Engineer: The target is a DUF6673 domain-containing protein from Eubacteriales: MIINNVEIGQLDIFDADSSEKYEKTIDKVIKEAQDSKGLKLSSAIRKQCNAVFNCFNELFGEGTAKKIFGEKVNLLICLKAFDELKNGISEQIKQSEEELNTISSKYSSDRAKRRTKVK

The starting design is a 76-residue minibinder: PSAEFIAAIAQFILANIALNMPGFNNEDGIEKVIEVIEDFIEDVKEEPETEFTKKMLKLAKERLKIAKKKLKEARQ

Structure prediction before any mutation:
Amino acid sequence: MIINNVEIGQLDIFDADSSEKYEKTIDKVIKEAQDSKGLKLSSAIRKQCNAVFNCFNELFGEGTAKKIFGEKVNLLICLKAFDELKNGISEQIKQSEEELNTISSKYSSDRAKRRTKVK
Amino acid sequence: PSAEFIAAIAQFILANIALNMPGFNNEDGIEKVIEVIEDFIEDVKEEPETEFTKKMLKLAKERLKIAKKKLKEARQ
């Protein structure tokens, strides 16, 4: 997945531990970004950007945020990067659905067609 | 827009991105998103009425409705 023009790797959404960590990490972004309204603008920017930095480091490993952002603490760059993360995970899920379909089509015999699908 | 309102907009944006994250379905996380959106609605009402703040208020109310629906589904 490419974030701010940097290749950082992929998440395995079908791994139970990775999936649990992902959901908990997203919760923490919101918690860590809270109460920024009462701060000076520069402090609010730092607090919200740090929430995004921590997110990337927890999901992809220590040093990931530095690779993506360098020394820049820029609110708009961080917001865009977080949206790109959302888009990248959505694309991984789409690719995983295609893999499941490929696996299933190996068994496209009359015997395989008798099973009821649950949606 | 005031410095405080810029920070509020950013918190609202982060919450909306999180709400759209695939697999973000836990009740506690959705409740936090709702809290952020409700607080943002009040912040918008305190700002001078402009085309921008009108658009933000409309969007926030729409996103609140979506978040509340998602919370109800998560509790079932």

How does it sit?

Analyst: Every structure and effect on binding here is computed, not measured. The binder's first helix lies along target Leu41, Leu75, Leu79 and Phe82. The following loop reaches target Tyr22, Ile26 and Ile89, and the second helix meets target Lys31, Gln34 and Lys37.

Engineer: Binder Leu14 rests against target Leu79 and Phe82. What does the mutation L14I do?

Analyst: It ranks about the same, so leucine stays. Isoleucine keeps target Leu79 and trades Phe82 for Ala33, suggesting that a similar hydrophobic side chain can serve.

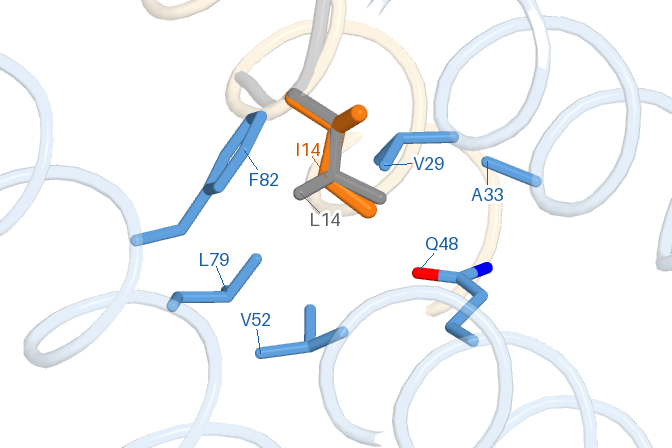
L14I, old side chain gray and new orange, with target residues including Ala33, Leu79 and Phe82 in blue. Only one of the repeated predictions is pictured each time, with dashes for its possible hydrogen bonds; the description keeps to bonds found in a majority of the models.

Engineer: L14Y+K32E changes that leucine along with binder Lys32, which touches target Lys31.

Analyst: The pair ranks worse. Tyrosine adds target Gln48 and Val52, and glutamate adds Ile30, but binder Gln11 loses its hydrogen bond to the backbone of target Ser36. The ring may displace the helix, though either mutation could be responsible.

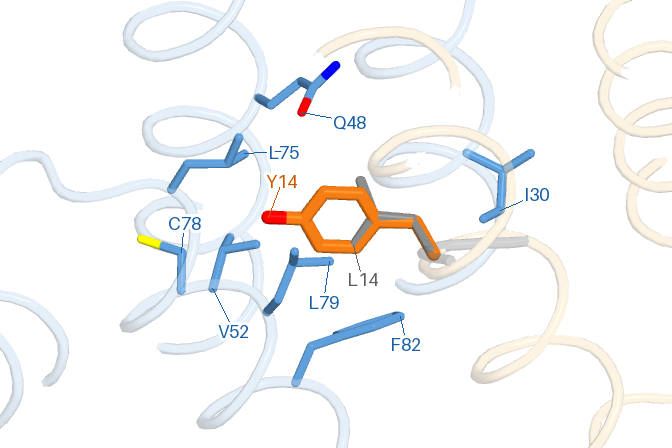
L14Y among target Gln48, Val52, Leu79 and Phe82.

Engineer: And F24D+D43N? Binder Phe24 contacts target Ile26, and binder Asp43 forms a salt bridge with target Lys37.

Analyst: That is a large predicted loss, with no reliable placement of the binder. Removing the hydrophobic contact, the charge pair or both could explain it.

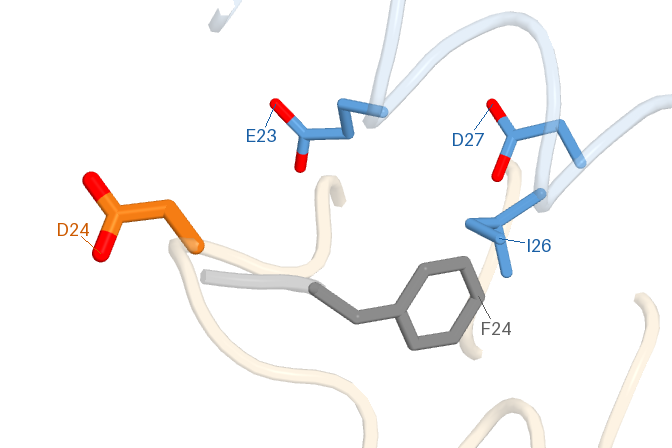
F24D laid onto the earlier pose, near target Glu23, Ile26 and Asp27.

Engineer: Binder Met21 nestles among target Tyr22, Ile26, Phe82, Leu85 and Lys86. How does M21Y fare?

Analyst: It is predicted to bind far worse. The binder sits differently, with tyrosine against target Leu41, Ile45 and Leu75. The original pocket probably suits a flexible chain better than a rigid ring.

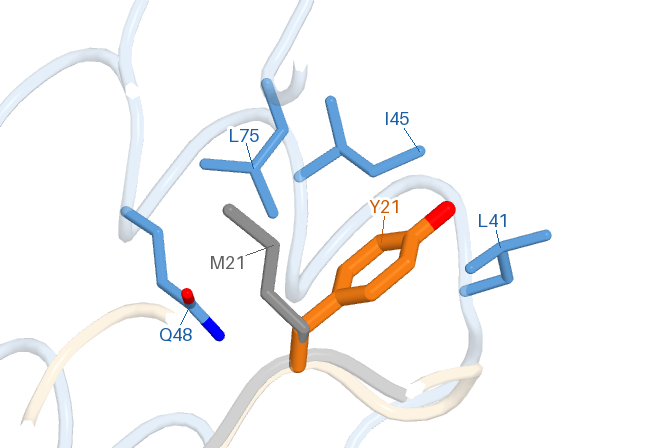
M21Y, the old binder laid onto the new pose, near target Leu41, Ile45 and Leu75.

Engineer: What about G29S? Binder Gly29, in the second helix, only grazes target Asp27.

Analyst: It ranks better and becomes the best design so far. Serine hydrogen-bonds to target Asp27, taking over from binder Asn26. A hydroxyl held on a helix may be the steadier partner.

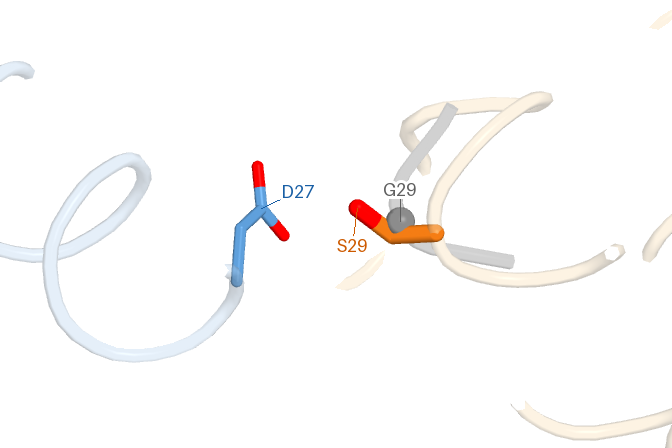
G29S beside target Asp27.

Engineer: In P1M+A10G, binder Pro1 has no lasting target contact, while binder Ala10 touches target Leu75.

Analyst: This step is a predicted gain, and both mutations join G29S. Methionine finds no steady partner, and glycine just brushes target Gln48 and Leu79. These contacts don't explain the gain.

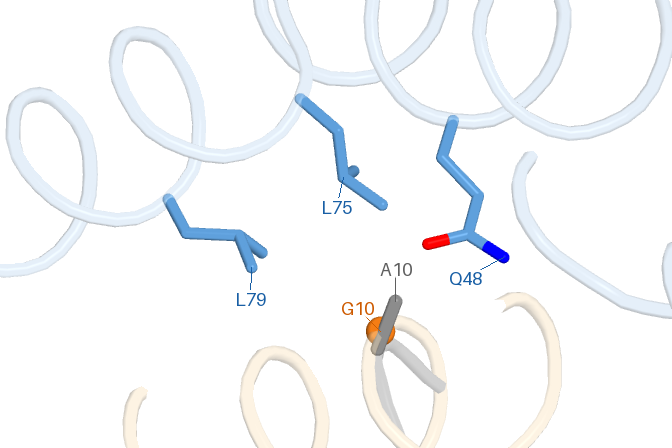
A10G near target Gln48, Leu75 and Leu79.

Engineer: Binder Glu4 lies against target Lys37. What happens with E4Q?

Analyst: Predicted binding is essentially unchanged, and glutamate stays. Glutamine hardly reaches the lysine, so that contact seems dispensable.

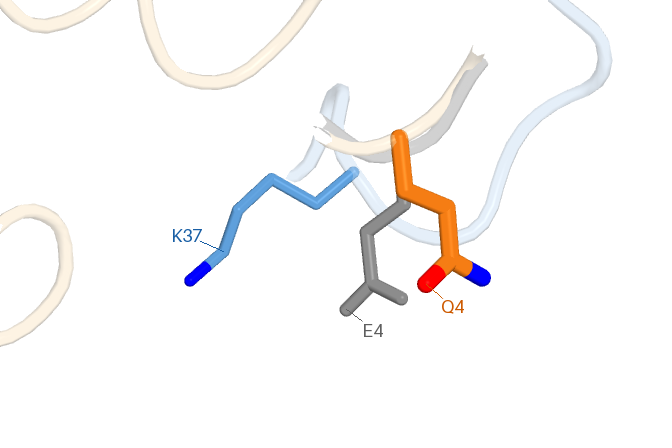
E4Q beside target Lys37.

Engineer: And P22W+D43E? Binder Pro22 touches target Ile89, Ser90 and Ile93, with a backbone hydrogen bond to target Tyr22. Binder Asp43 pairs with target Lys37.

Analyst: It ranks far worse. Tryptophan touches target Tyr22 and Ile93 without that hydrogen bond, and glutamate loses the salt bridge. Either disruption may contribute.

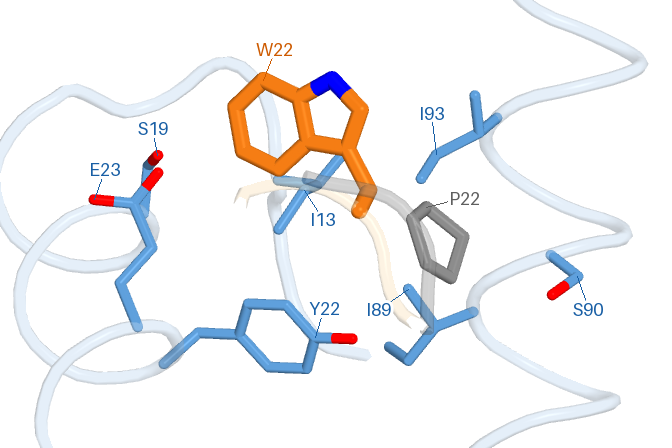
P22W near target Tyr22, Ile89, Ser90 and Ile93.

Engineer: What does I13T do, where binder Ile13 meets target Leu79?

Analyst: The ranking holds level, so it isn't adopted. Threonine, also branched, still reaches that leucine, which apparently suffices.

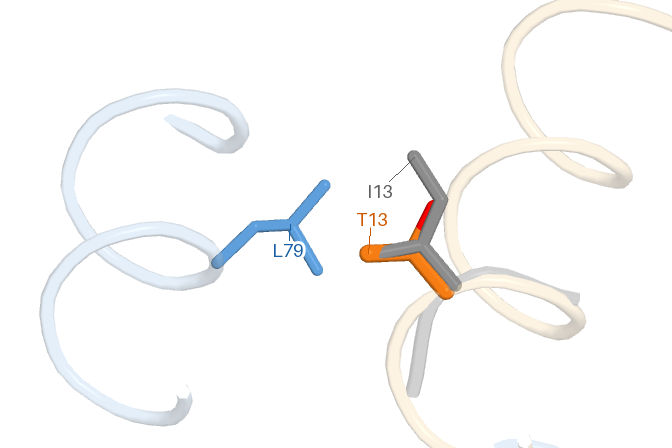
I13T beside target Leu79.

Engineer: Binder Leu14 now contacts target Gln48, Leu79 and Phe82. What about L14E?

Analyst: It is a far poorer predicted binder, with no dependable pose. Burying a charge against hydrophobic residues is the likely cost.

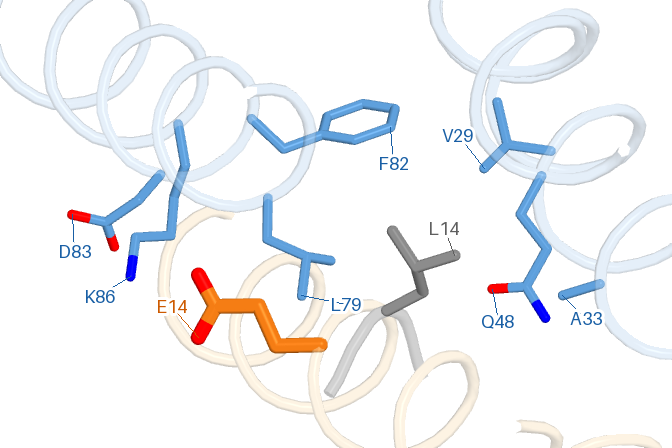
L14E with target Gln48, Leu79 and Phe82.

Engineer: Q11N+N20W replaces binder Gln11, which hydrogen-bonds to target Ser36, and binder Asn20, which touches target Lys86.

Analyst: Together they are predicted to weaken binding greatly, and the placement becomes uncertain. Asparagine's shorter reach or tryptophan's bulk could be the cause.

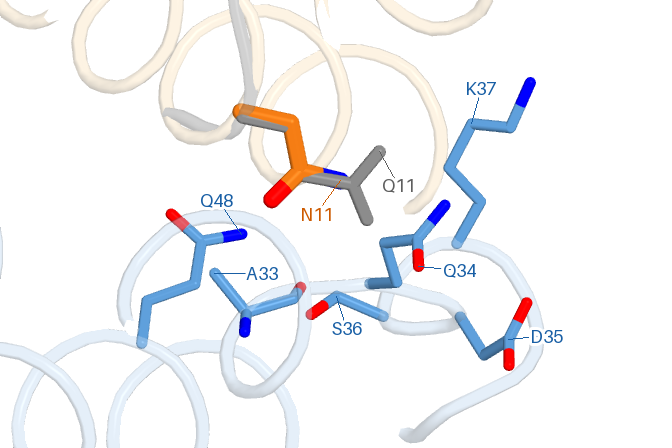
Q11N laid onto the earlier pose, near target Gln34, Ser36 and Lys37.

Engineer: How about P22Q+S29H, changing the proline beside target Ile89 and the serine bonded to target Asp27?

Analyst: The predicted loss is large, and no convincing pose emerges. Glutamine may loosen the loop, or histidine may fit poorly in serine's place.

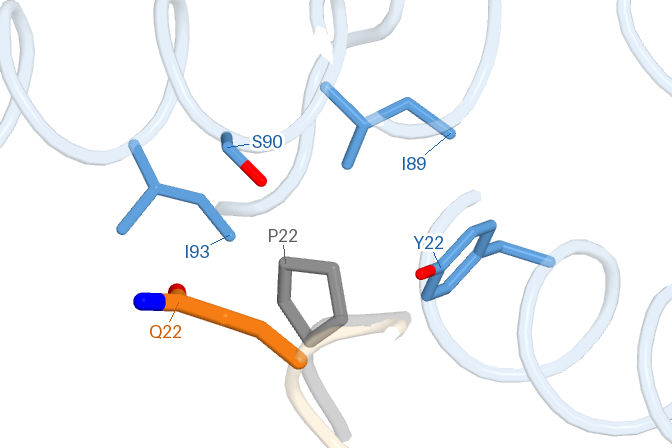
P22Q laid onto the earlier pose, near target Tyr22, Ile89 and Ile93.

Engineer: And I6Y+A7G? Binder Ile6 touches target Leu41. Binder Ala7 meets target Ser36 and Lys37, and its backbone bonds to target Gln48.

Analyst: This ranks worse. Glycine keeps the backbone bond but loses the packing, and tyrosine only skims target Leu41 and Leu75. This end of the helix probably sits less snugly.

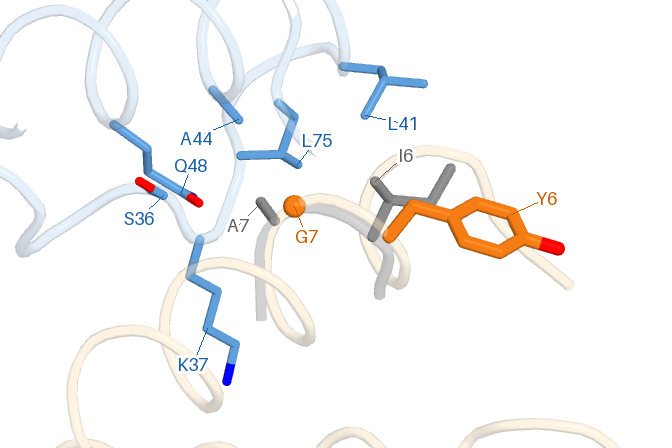
I6Y+A7G near target Ser36, Leu41, Gln48 and Leu75.

Engineer: Q11M+P22D changes the glutamine bonded to target Ser36 and the proline against target Ile89 and Ile93.

Analyst: It is predicted to bind far worse, without a trustworthy pose. Methionine cannot replace glutamine's hydrogen bonds, and aspartate brings charge to a largely hydrophobic patch; either might matter.

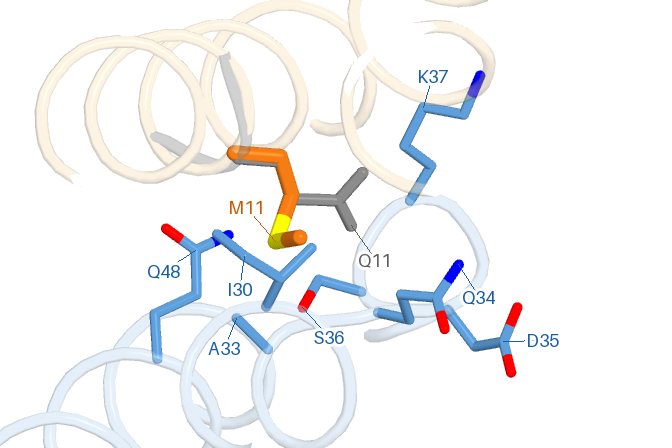
Q11M laid onto the earlier pose, near target Ala33, Gln34 and Ser36.

Engineer: What of M21I+P22L, at the loop residues contacting target Phe82 and Ile89 respectively?

Analyst: It ranks far worse, and the binder's position is unresolved. Both replacements are hydrophobic, so the loop seems to need a particular shape too.

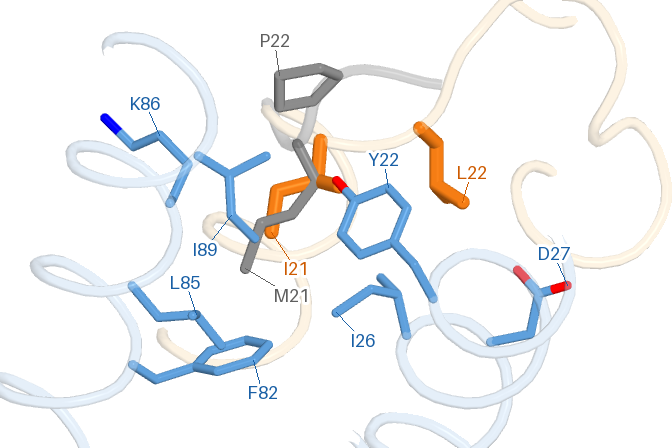
M21I+P22L laid onto the earlier pose, near target Tyr22, Phe82 and Ile89.

Engineer: L14F+F24H alters the leucine against target Gln48, Leu79 and Phe82, and the phenylalanine on target Ile26.

Analyst: The result is a poorer predicted binder. The new phenylalanine also reaches target Val29, Ala33, Val52 and Leu75, and histidine hydrogen-bonds to target Asp27. However, the first helix loses contacts with target Ser36 and Lys37, perhaps because the ring shifts it. Neither mutation is isolated.

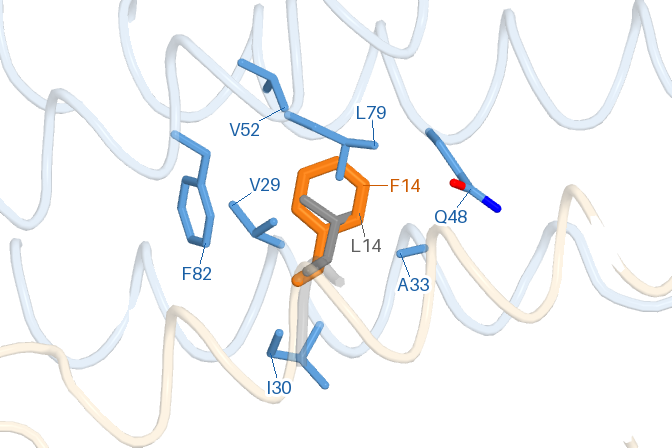
L14F among target Val29, Ala33, Val52 and Phe82.

Engineer: And Q11N+I13T, where glutamine bonds to target Ser36 and isoleucine touches target Leu79?

Analyst: It roughly ties the best design so far, which stays. Asparagine still bonds to target Ser36, and threonine keeps target Leu79. That points toward N20W as the problem in Q11N+N20W.

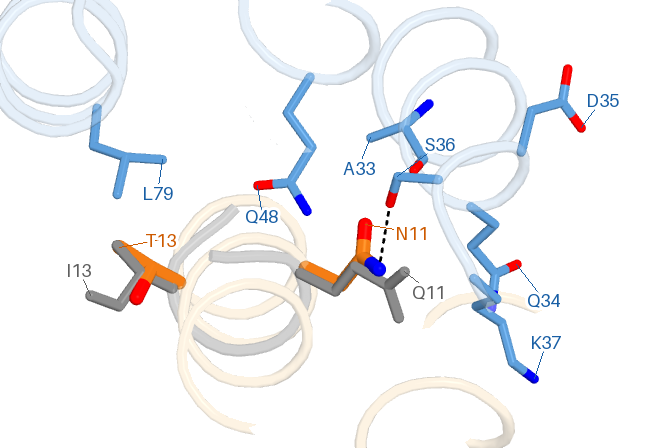
Q11N+I13T near target Gln34, Ser36 and Leu79.

Engineer: Binder Lys32 now lies against target Ile30 and Gln34. How does K32Y do?

Analyst: It ranks about level and isn't kept. Tyrosine adds contact with target Lys31 and a hydrogen bond to target Gln34, which may merely replace bonds to water.

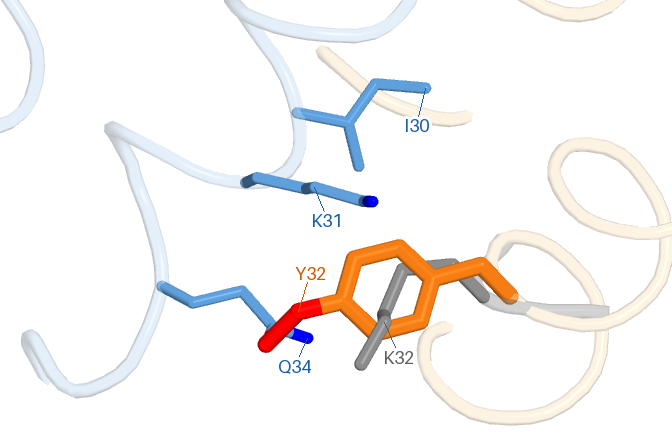
K32Y beside target Ile30, Lys31 and Gln34.

Engineer: In A3L+L19G, binder Ala3 touches target Leu41, while binder Leu19 has no consistent target partner.

Analyst: The pair is predicted to strengthen binding, and both are kept. The new leucine meets target Leu41, as binder Ala7 now does, and glycine grazes target Ile30. Binder Gln11 gains hydrogen bonds to the backbone of target Ala33 and Gln34. Fuller packing or a resettled helix may help, but neither mutation can be credited alone.

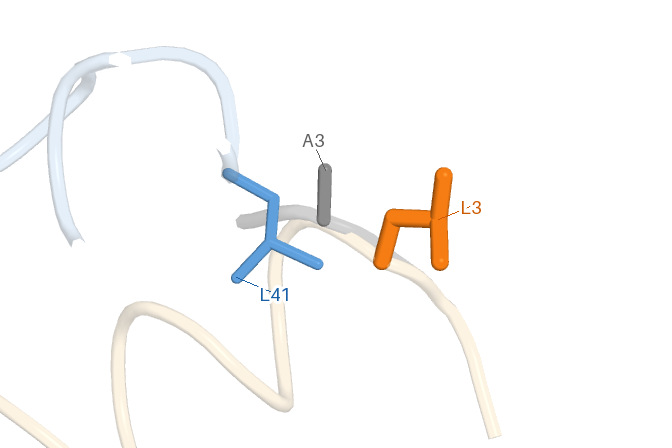
A3L beside target Leu41.

Engineer: Which design comes out best overall?

Analyst: The one carrying P1M+A3L+A10G+L19G+G29S, which ranks far better than the start and has a confidently predicted interface: MSLEFIAAIGQFILANIAGNMPGFNNEDSIEKVIEVIEDFIEDVKEEPETEFTKKMLKLAKERLKIAKKKLKEARQ

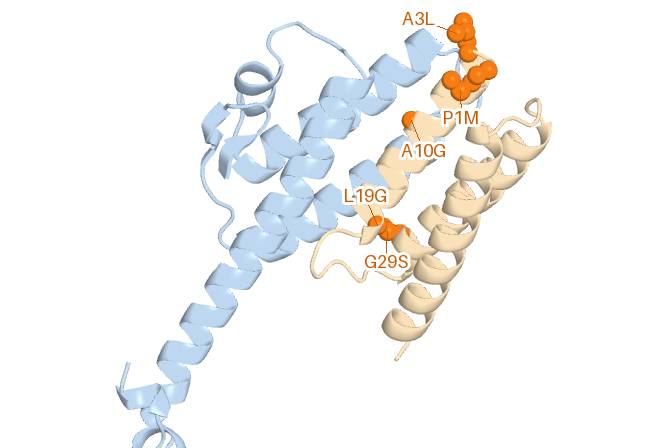
The final complex, target pale blue and binder pale orange, with side chains that differ from the start as orange spheres.

Engineer: What does this target want from a binder?

Analyst: The predictions favor a hydrophobic helix face, with binder Leu3, Ile6 and Ala7 around target Leu41, and binder Leu14, Ile17 and Ala18 around target Phe82. Position 14 suits leucine or isoleucine. In the binder's loop, they favor flexible Met21, Pro22 against target Ile89 and Ile93, and Phe24 over target Ile26, though the evidence for the latter two comes from paired mutations.

They also favor hydrogen-bonding partners alongside that face: serine at binder position 29 for target Asp27, and an amide at position 11. Glycines at 10 and 19 belong to favorable pairs, while positions 4, 13 and 32 tolerate the changes tried. The things to avoid are negative charge at 14, tyrosine at 21 and, less certainly, aromatic rings at 14, bulk at 20 or replacing the proline at 22.